The target is 50S ribosomal protein L6 from an unclassified member of the Pelagibacteraceae, a protein of the large ribosomal subunit.

Target sequence: MSRLARNPINIPEDIKISLNNNTINFEGKLGKSMTTLPDGILIDMKDNLLHFTGENKALLGTVYANVKNEIIGNTKGFEKRLELIGTGYKANVSGKILVLSLGYSHDINFKIPEGITIKVEKNIVSVTGTSKQLVGQVAAEIKSFRKPEPYKGKGVRYEGEKVYRKEGKKK

The site poses a problem of mixed chemistry. Much of its surface is basic, with K143 and K147 on one side and K166 in the tail beyond. Among these charges lie greasy and aromatic patches: Y104, I108, F110 and F145 in one area, P148, P150 and Y164 in another. E141 is an acid in largely basic surroundings, and exposed backbone at N109 and S144 offers hydrogen bonds. A binder must bury apolar surface while placing the right charge opposite each lysine and opposite E141.

The starting design is a 66-residue minibinder that meets the site with two helices, the first supplying most of the contacts.

Starting sequence: DEEFKREFDELMKAYDKVSEQLVKAREELNKNPDSEEAEARLQELLQKWLIYEELYDRMEEEAAKQ

Co-folded model of the target and the binder:
Amino acid sequence: MSRLARNPINIPEDIKISLNNNTINFEGKLGKSMTTLPDGILIDMKDNLLHFTGENKALLGTVYANVKNEIIGNTKGFEKRLELIGTGYKANVSGKILVLSLGYSHDINFKIPEGITIKVEKNIVSVTGTSKQLVGQVAAEIKSFRKPEPYKGKGVRYEGEKVYRKEGKKK
Amino acid sequence: DEEFKREFDELMKAYDKVSEQLVKAREELNKNPDSEEAEARLQELLQKWLIYEELYDRMEEEAAKQ
Repeated sequence: MSRLARNPINIPEDIKISLNNNTINFEGKLGKSMTTLPDGILIDMKDNLLHFTGENKALLGTVYANVKNEIIGNTKGFEKRLELIGTGYKANVSGKILVLSLGYSHDINFKIPEGITIKVEKNIVSVTGTSKQLVGQVAAEIKSFRKPEPYKGKGVRYEGEKVYRKEGKKK
Repeated sequence: DEEFKREFDELMKAYDKVSEQLVKAREELNKNPDSEEAEARLQELLQKWLIYEELYDRMEEEAAKQ
């Protein structure tokens, strides 16, 4: 009977991983993190490999993905890029605050959380950090402040959306 | 279609309202950064906004088929 994917994860040389009962600690060149295993999932570290076992396929897959993300985050990091589209829409980083001009009566001040770096070039806002979840949450909040406008395309969007398809949809 | 356009406009109004609420929720959290209630409110609004974003995407795709 085949279970879910049991291929072990190879531990890169630029990260240190420790297991303490139901916790996993990650210490990489970009940062440190910790996660807690849910009941029913076992992780074993042997010969620089992480082995995963469990009876719940969905939970095992989630844990496997989360551990991979912690390794990536603490070695390479995660990035989300946002594009501000529209006359007068702009962003600027002032100290630890991202200041957004998105057509409201006043600018929006977004305090940049610990573990997140935000850079602005022209109309592109880059959100980087070691936590995939935190990077995703920060990017989603910034995007939420100004929804995509359906006829002219003004708004905050993820970079990499197909621009010429959006122009056809604006008819 | 005039009925589709009306429905789209109503979605946009609801979407705008949630975005405005999100801006205010962020401002409240800025004033009270340790407030669990302000954080929970912000997260609740983000989930609502994501639902509207999905609806918007579906209606935009339908409009493109016209």

Every structure and every outcome described here is computed; none has been measured.

## E61D

The first design makes one substitution in helix 2, E61D. It may render the binder equally potent at binding the target, by prediction, relative to the reference. E61 has no steady contact with the target, and neither does D61. The change shortens an acidic side chain and keeps its charge, so a small effect is unsurprising. The neighbouring E60 gains a hydrogen bond to the backbone of the target's Y164, with no predicted benefit overall. The starting design remains the reference.

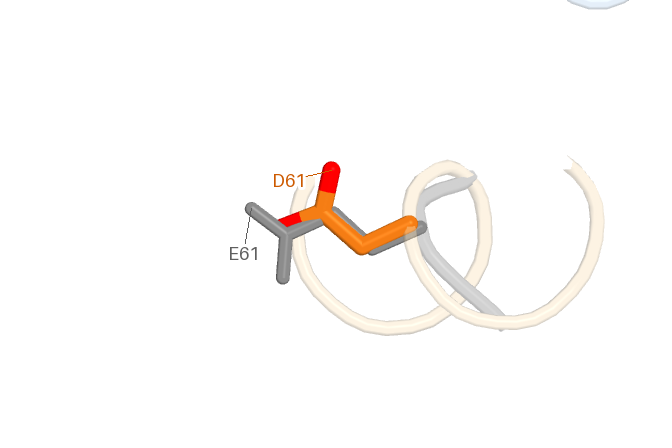
Close-up of E61D, with the old side chain gray, the new one orange and the target blue; no target residue is close enough to be drawn. These views use one predicted model apiece and draw its polar contacts as dashes; the text follows the consensus of the predictions, so the two can differ.

## S19V and R26H

This design makes two substitutions in helix 1, S19V and R26H. In the double variant, predicted recognition of the target is poorer than in the reference. S19 hydrogen-bonds to the backbone of the target's S144, while R26 lies against F110 and F145 and forms a salt bridge with E141. Neither replacement is placed reliably in the model. Valine's side chain cannot hydrogen-bond, and histidine is a weaker partner for an acid than arginine, so both changes probably cost something; their shares cannot be separated. The reference is unchanged.

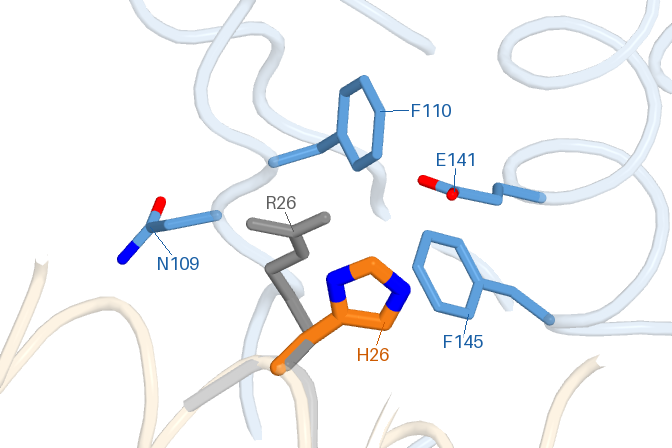
Close-up of R26H near the target's N109, F110, E141 and F145.

## Q43S

Here the substitution is Q43S, in helix 2. Judged against the reference, it confers no predicted change in binding to the target. Q43 only grazes the target's Q137, and the shorter S43 loses even that. The likely reading is that so slight a contact contributes little. E60 again picks up a hydrogen bond to the backbone of Y164, and again the prediction does not move. The reference stays as it was.

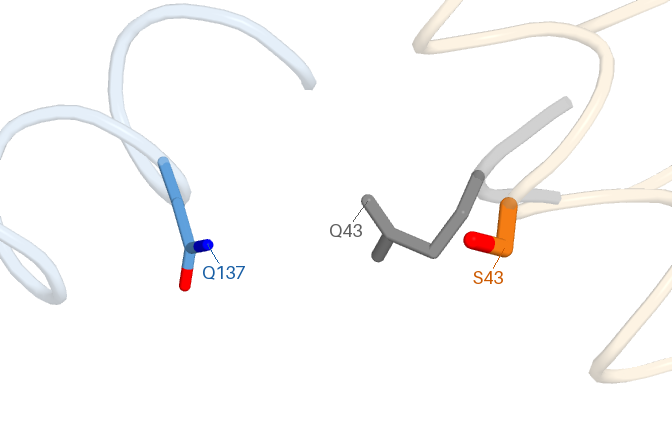
Close-up of Q43S near the target's Q137.

## F8I and V23I

Two helix 1 positions change together, F8I and V23I. What the pair does to predicted binding, relative to the reference, is essentially nothing. I23 keeps all of V23's apolar contacts with Y104, I108 and F145, as expected when one branched aliphatic side chain replaces another. F8 rests on the target's P150, whereas I8 has only a faint contact with K166. That loss carries no visible penalty in this pairing. Neither substitution is carried forward.

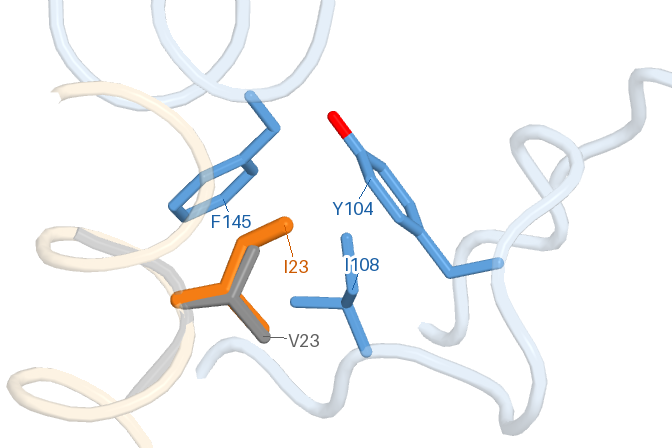
Close-up of V23I near the target's Y104, I108 and F145.

## E39Q, D57K and E60N

Three helix 2 substitutions arrive together: E39Q, D57K and E60N. Regarding the target, this variant is predicted to be a better binder than the reference. Positions 39 and 57 have no steady contact before or after. E60 has none either, but N60 settles against the target's Y164, and A63 does too. A neutral side chain may suit this aromatic neighbour better than a charged one, though the trio cannot be split. All three substitutions enter the new reference.

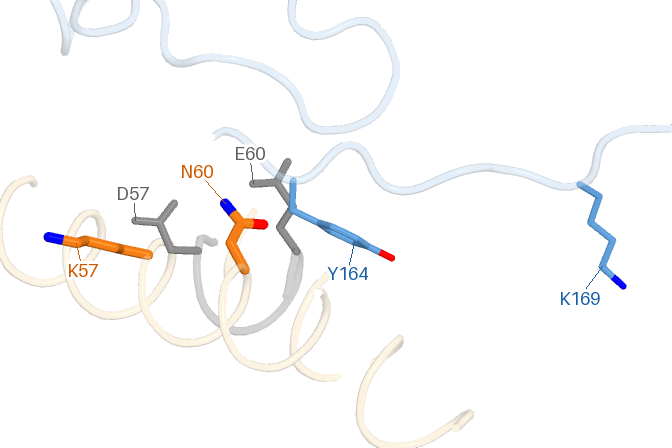
Close-up of E60N and D57K near the target's Y164 and K169.

## K5E

The substitution is K5E, near the start of helix 1. It may render the binder more potent at binding the target than the reference, according to the model. K5 sits at the margin of the target's K166, where two positive charges would tend to repel. E5 reverses the charge and hydrogen-bonds to Y164. As the only change, it can take the credit: an acid appears to suit this basic tail better than a lysine. E5 joins the reference.

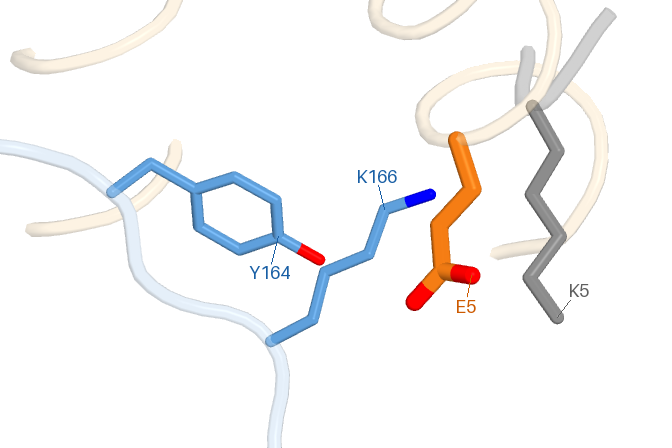
Close-up of K5E near the target's Y164 and K166.

## D16A and S19N

This design combines D16A and S19N, both in helix 1. In the double variant, predicted recognition of the target is far poorer than in the reference. D16 forms a salt bridge with the target's K147; A16 cannot, and touches Y104 instead. N19 keeps the hydrogen bond to the backbone of S144 and adds contact with S144 and F145. The missing charge pair is a plausible cause, but the whole binder also shifts its pose, so the blame stays shared. The reference stands.

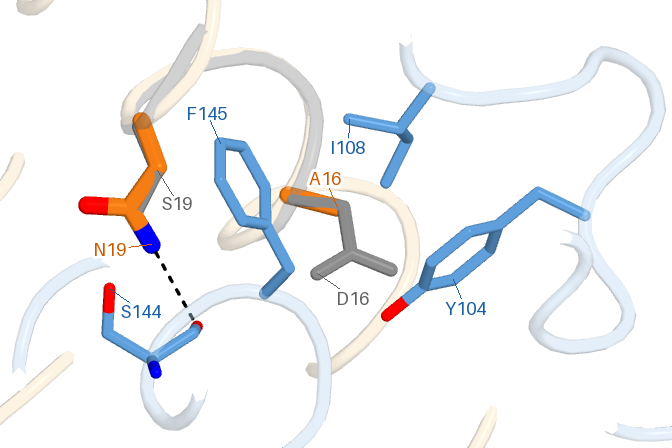
Close-up of S19N and D16A near the target's Y104, I108, S144 and F145.

## F4Y, F8L and L46F

Three substitutions are made: F4Y and F8L in helix 1, and L46F in helix 2. Judged against the reference, they confer diminished predicted binding to the target. F4 and F8 both lie against Y164, and F8 also covers P150. Y4 finds no steady contact, and L8 keeps only a light touch on K166. E5 and N60 lose contacts in the tail as well. F46, by contrast, covers A140 as well as L46's partner, E141. Weakened aromatic contact around Y164 may explain the decline, though no single change is isolated. None is kept.

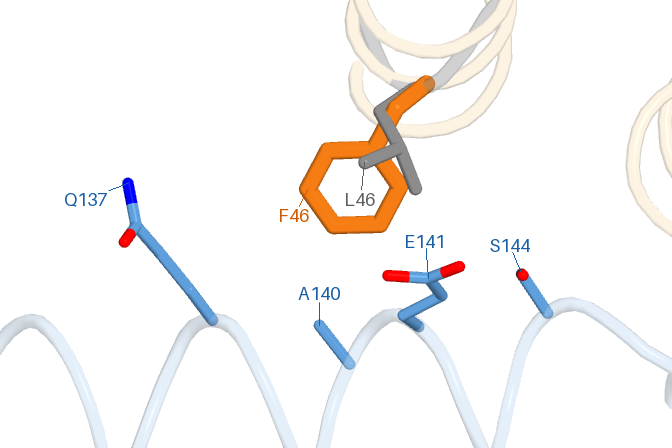
Close-up of L46F near the target's Q137, A140, E141 and S144.

## D9Y and N30L

The pair here is D9Y and N30L, at two polar positions of helix 1. What it does to predicted binding, relative to the reference, is reduce it greatly. D9 forms a salt bridge with the target's K166, and N30 hydrogen-bonds to the backbone of N109. Tyrosine lacks the carboxylate's charge and leucine cannot make a side-chain hydrogen bond, so both interactions are probably forfeited. The model does not place either new side chain with confidence, and the two effects remain entangled. The reference is retained.

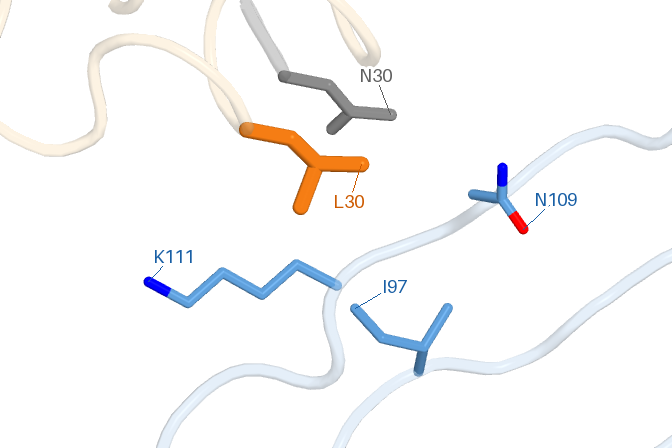
Close-up of N30L near the target's I97, N109 and K111.

## P33E and L46F

This design places P33E in the loop between the helices and L46F in helix 2. Regarding the target, it is predicted to be a better binder than the reference. P33 makes no steady contact, while E33 forms a salt bridge with the target's K111. F46 reaches A140 as well as E141, covering more surface than L46. A new charge pair and a larger apolar side chain are both reasonable contributors, but they come together. N60 loses a hydrogen bond to the backbone of K162 without spoiling the gain. Both substitutions are carried forward.

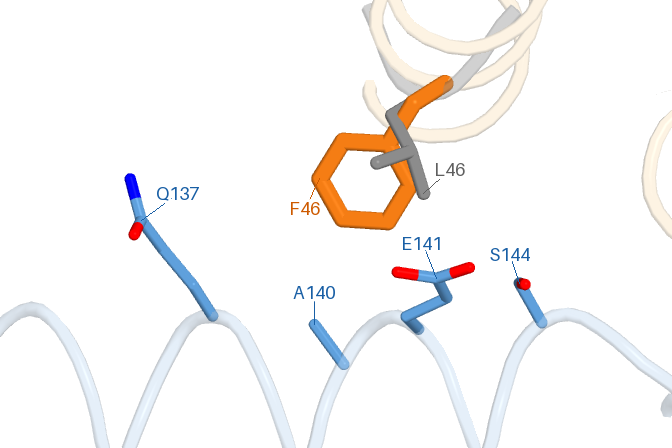
Close-up of L46F near the target's Q137, A140, E141 and S144.

## E53D

A single substitution is made in helix 2, E53D. It may render the binder less potent at binding the target than the reference, in the model's estimate. E53 forms a salt bridge with the target's K143, but also lies near the like-charged E161. D53 keeps the salt bridge and loses the unfavourable proximity, which would suggest no harm. The listed contacts therefore do not explain the decline. E53 stays in the reference.

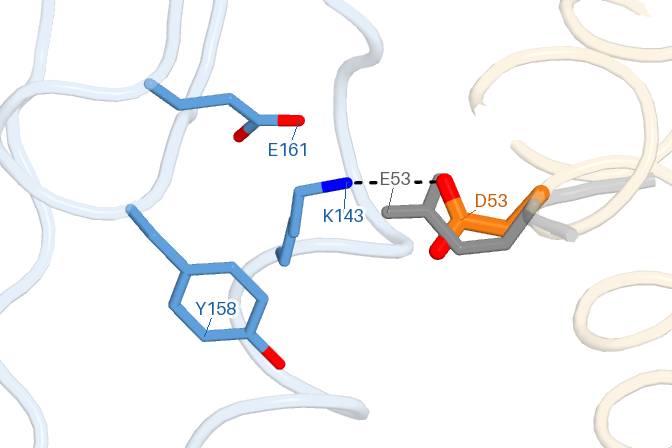
Close-up of E53D near the target's K143, Y158 and E161.

## F4I, M12I and F46I

Three side chains become isoleucine: F4I and M12I in helix 1, F46I in helix 2. In the triple variant, predicted recognition of the target is far poorer than in the reference. I4 loses F4's contact with Y164, and I46 gives up A140 while keeping E141. I12 holds K147 and adds P150. Elsewhere, E5 loses its hydrogen bond to Y164, and F8 and Y56 lose their proline contacts. Isoleucine is apolar but not aromatic, so it may be a poor stand-in for phenylalanine here, though the shares are unknown. The reference is unchanged.

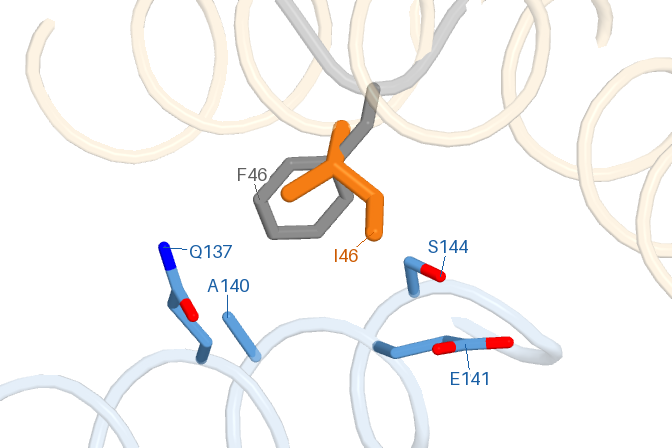
Close-up of F46I near the target's Q137, A140, E141 and S144.

## F4N and N60Q

The substitutions are F4N in helix 1 and N60Q in helix 2, both facing the target's tail. Judged against the reference, they confer greatly diminished predicted binding to the target. N4 has no steady contact where F4 covers Y164. Q60 still touches Y164 and hydrogen-bonds to the backbone of K162 rather than that of Y164. E5 also loses its hydrogen bond to Y164. Swapping an aromatic ring for a small polar group is the more obvious loss, but the pair leaves this unproven. Neither is kept.

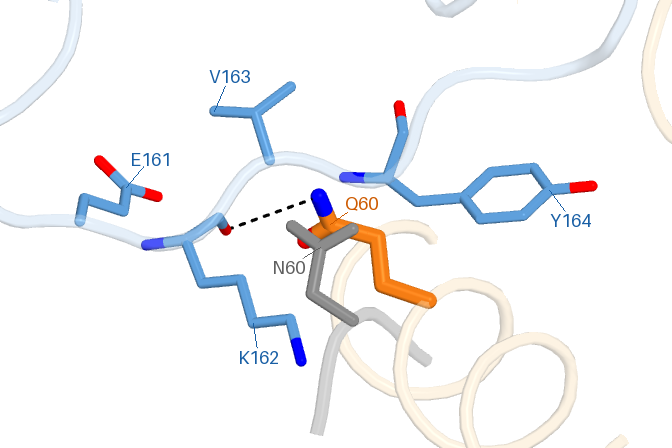
Close-up of N60Q near the target's E161, K162, V163 and Y164.

## D16A, E20D and V23N

Three helix 1 positions change: D16A, E20D and V23N. What they do to predicted binding, relative to the reference, is reduce it greatly. A16 loses the salt bridge with K147. V23 sits among Y104, I108 and F145, and N23 has only marginal contacts there. E20 and D20 matter little to the contacts. S19 also loses its hydrogen bond to the backbone of S144, while R26 gains one to S144. A polar group in a greasy pocket and a lost charge pair both fit the result, in unknown proportion. The reference holds.

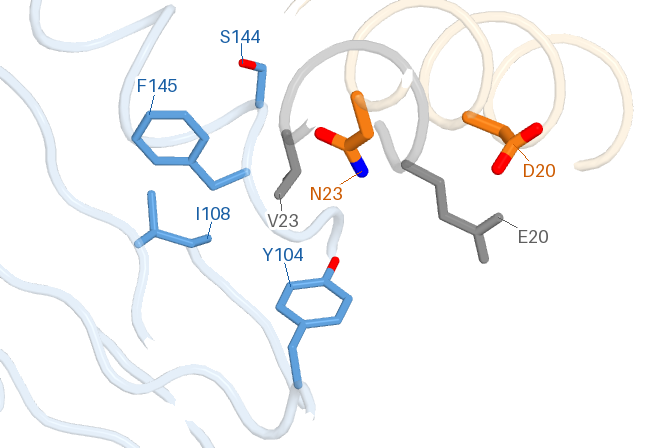
Close-up of V23N and E20D near the target's Y104, I108, S144 and F145.

## F8Y

The substitution is F8Y, in helix 1. Regarding the target, the variant is predicted to be as good a binder as the reference. F8 covers P150 and Y164, and Y8 covers the same two residues. Tyrosine keeps the aromatic ring, which probably accounts for the preserved contacts, and its added hydroxyl brings no predicted advantage. F8 remains in the reference.

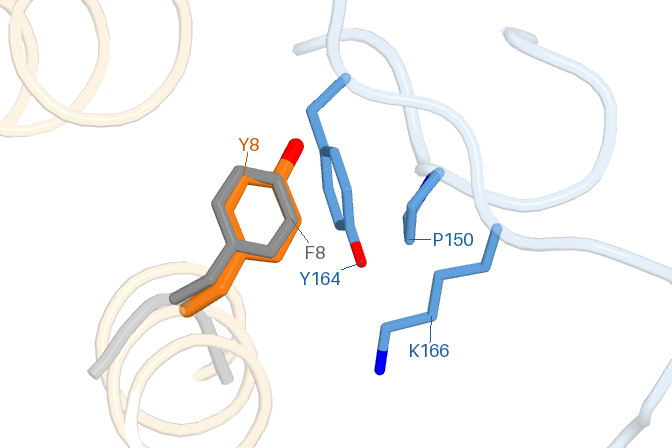
Close-up of F8Y near the target's P150, Y164 and K166.

## Y15M and L42Y

This design pairs Y15M in helix 1 with L42Y in helix 2. It may render the binder more potent at binding the target than the reference, as modelled. M15 keeps Y15's contact with K147. L42 makes only slight contact with E141, whereas Y42 lies against it and hydrogen-bonds to it. E5 gains a salt bridge with K166, while W49 and Y56 lose some contacts. Tyrosine's ability to pair polar and apolar contact is a likely asset beside E141, though Y15M may contribute. Both enter the reference.

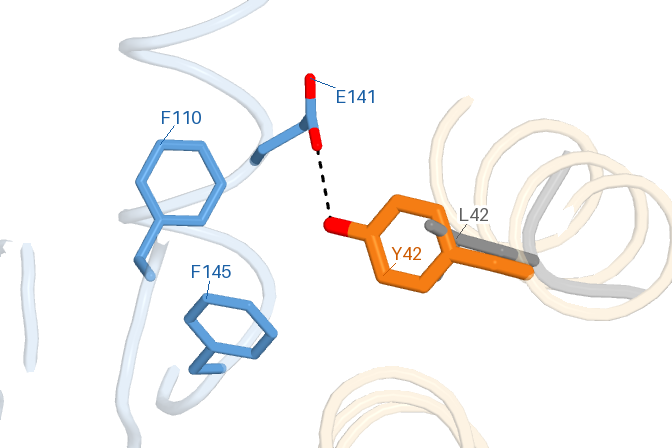
Close-up of L42Y near the target's F110, E141 and F145.

## E53D and Y56W

Two helix 2 substitutions are combined, E53D and Y56W. In this variant, predicted recognition of the target is equal to that of the reference. D53 bridges K147 as well as K143, and W56 spreads over K147, P148, E161 and V163, where Y56 has only light contacts. Against this, E5 loses its salt bridge with K166, D16 loses its own with K147, and M12 leaves P150. The gains and losses may offset each other. The reference stays.

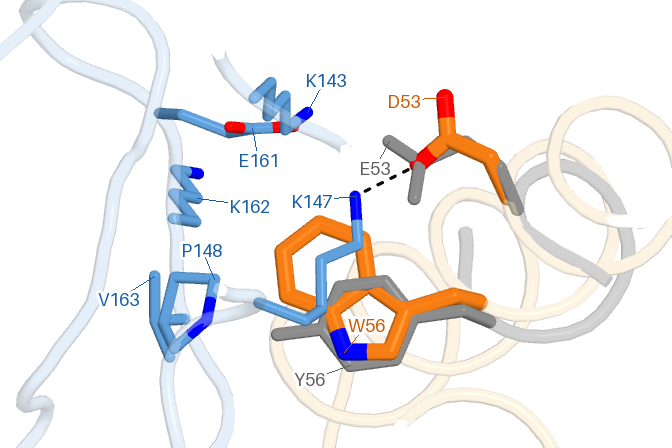
Close-up of Y56W and E53D near the target's K143, K147, P148, E161, K162 and V163.

## E5H, F8W and Y42L

The substitutions are E5H and F8W in helix 1 and Y42L in helix 2, the last restoring the starting residue. Judged against the reference, they confer diminished predicted binding to the target. H5 keeps the hydrogen bond to Y164 but not the salt bridge with K166. W8 holds Y164 and loses P150. L42 has only slight contact with E141 and no hydrogen bond. Losing the acid's charge and the tyrosine's polar group are both plausible causes, not separable here. None is adopted.

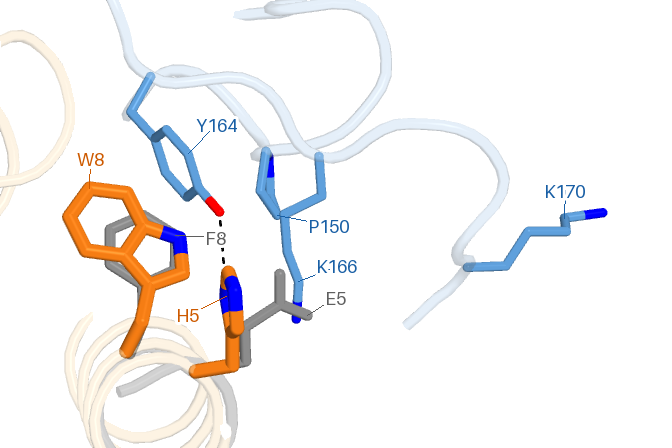
Close-up of E5H and F8W near the target's P150, Y164, K166 and K170.

The best design overall is therefore the reference that took up Y15M and L42Y. It carries K5E, Y15M, P33E, E39Q, L42Y, L46F, D57K and E60N, and is predicted to bind far better than the starting design.

Final sequence: DEEFEREFDELMKAMDKVSEQLVKAREELNKNEDSEEAQARYQELFQKWLIYEELYKRMNEEAAKQ

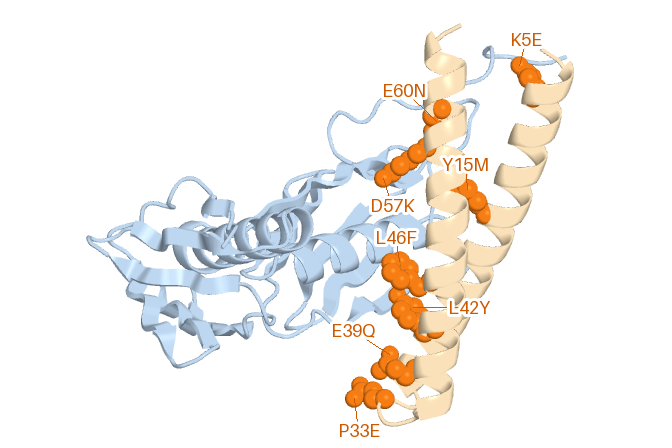
The whole final complex, with the target pale blue, the binder pale orange and the side chains that differ from the start shown as orange spheres.

## What this target wants from a binder

The predictions favor acids opposite the lysines: E5 and D9 at K166, D16 at K147, E53 at K143. The case is clearest at position 5, where K5E is tested alone. Alanine at 16 appears only in designs that fall far behind, always with other changes. At 53, glutamate is the safer choice, though aspartate is harmful in one setting and neutral in another. E33 accompanies a gain, but its bridge to K111 is not among the final design's listed contacts.

Around E141 the needs reverse: R26 supplies positive charge, Y42 a hydrogen bond, and F46 apolar cover that extends to A140.

The greasy patch of Y104, I108 and F145 suits a branched aliphatic residue at 23; valine and isoleucine both serve, while asparagine appears in a much weaker design. Near Y164, phenylalanine at 4 looks valuable, since every design that replaces it declines, though never by that change alone. Position 8 is more tolerant: tyrosine matches phenylalanine, and isoleucine does no visible harm in an early pairing.

Small polar side chains also have a place. S19 and N30 reach backbone at S144 and N109, and N60 does so at Y164. The predictions advise against putting aliphatic residues at 19 or 30, neutral ones at 16, or a lysine at 5, with the caution that many of these lessons come from substitutions made together.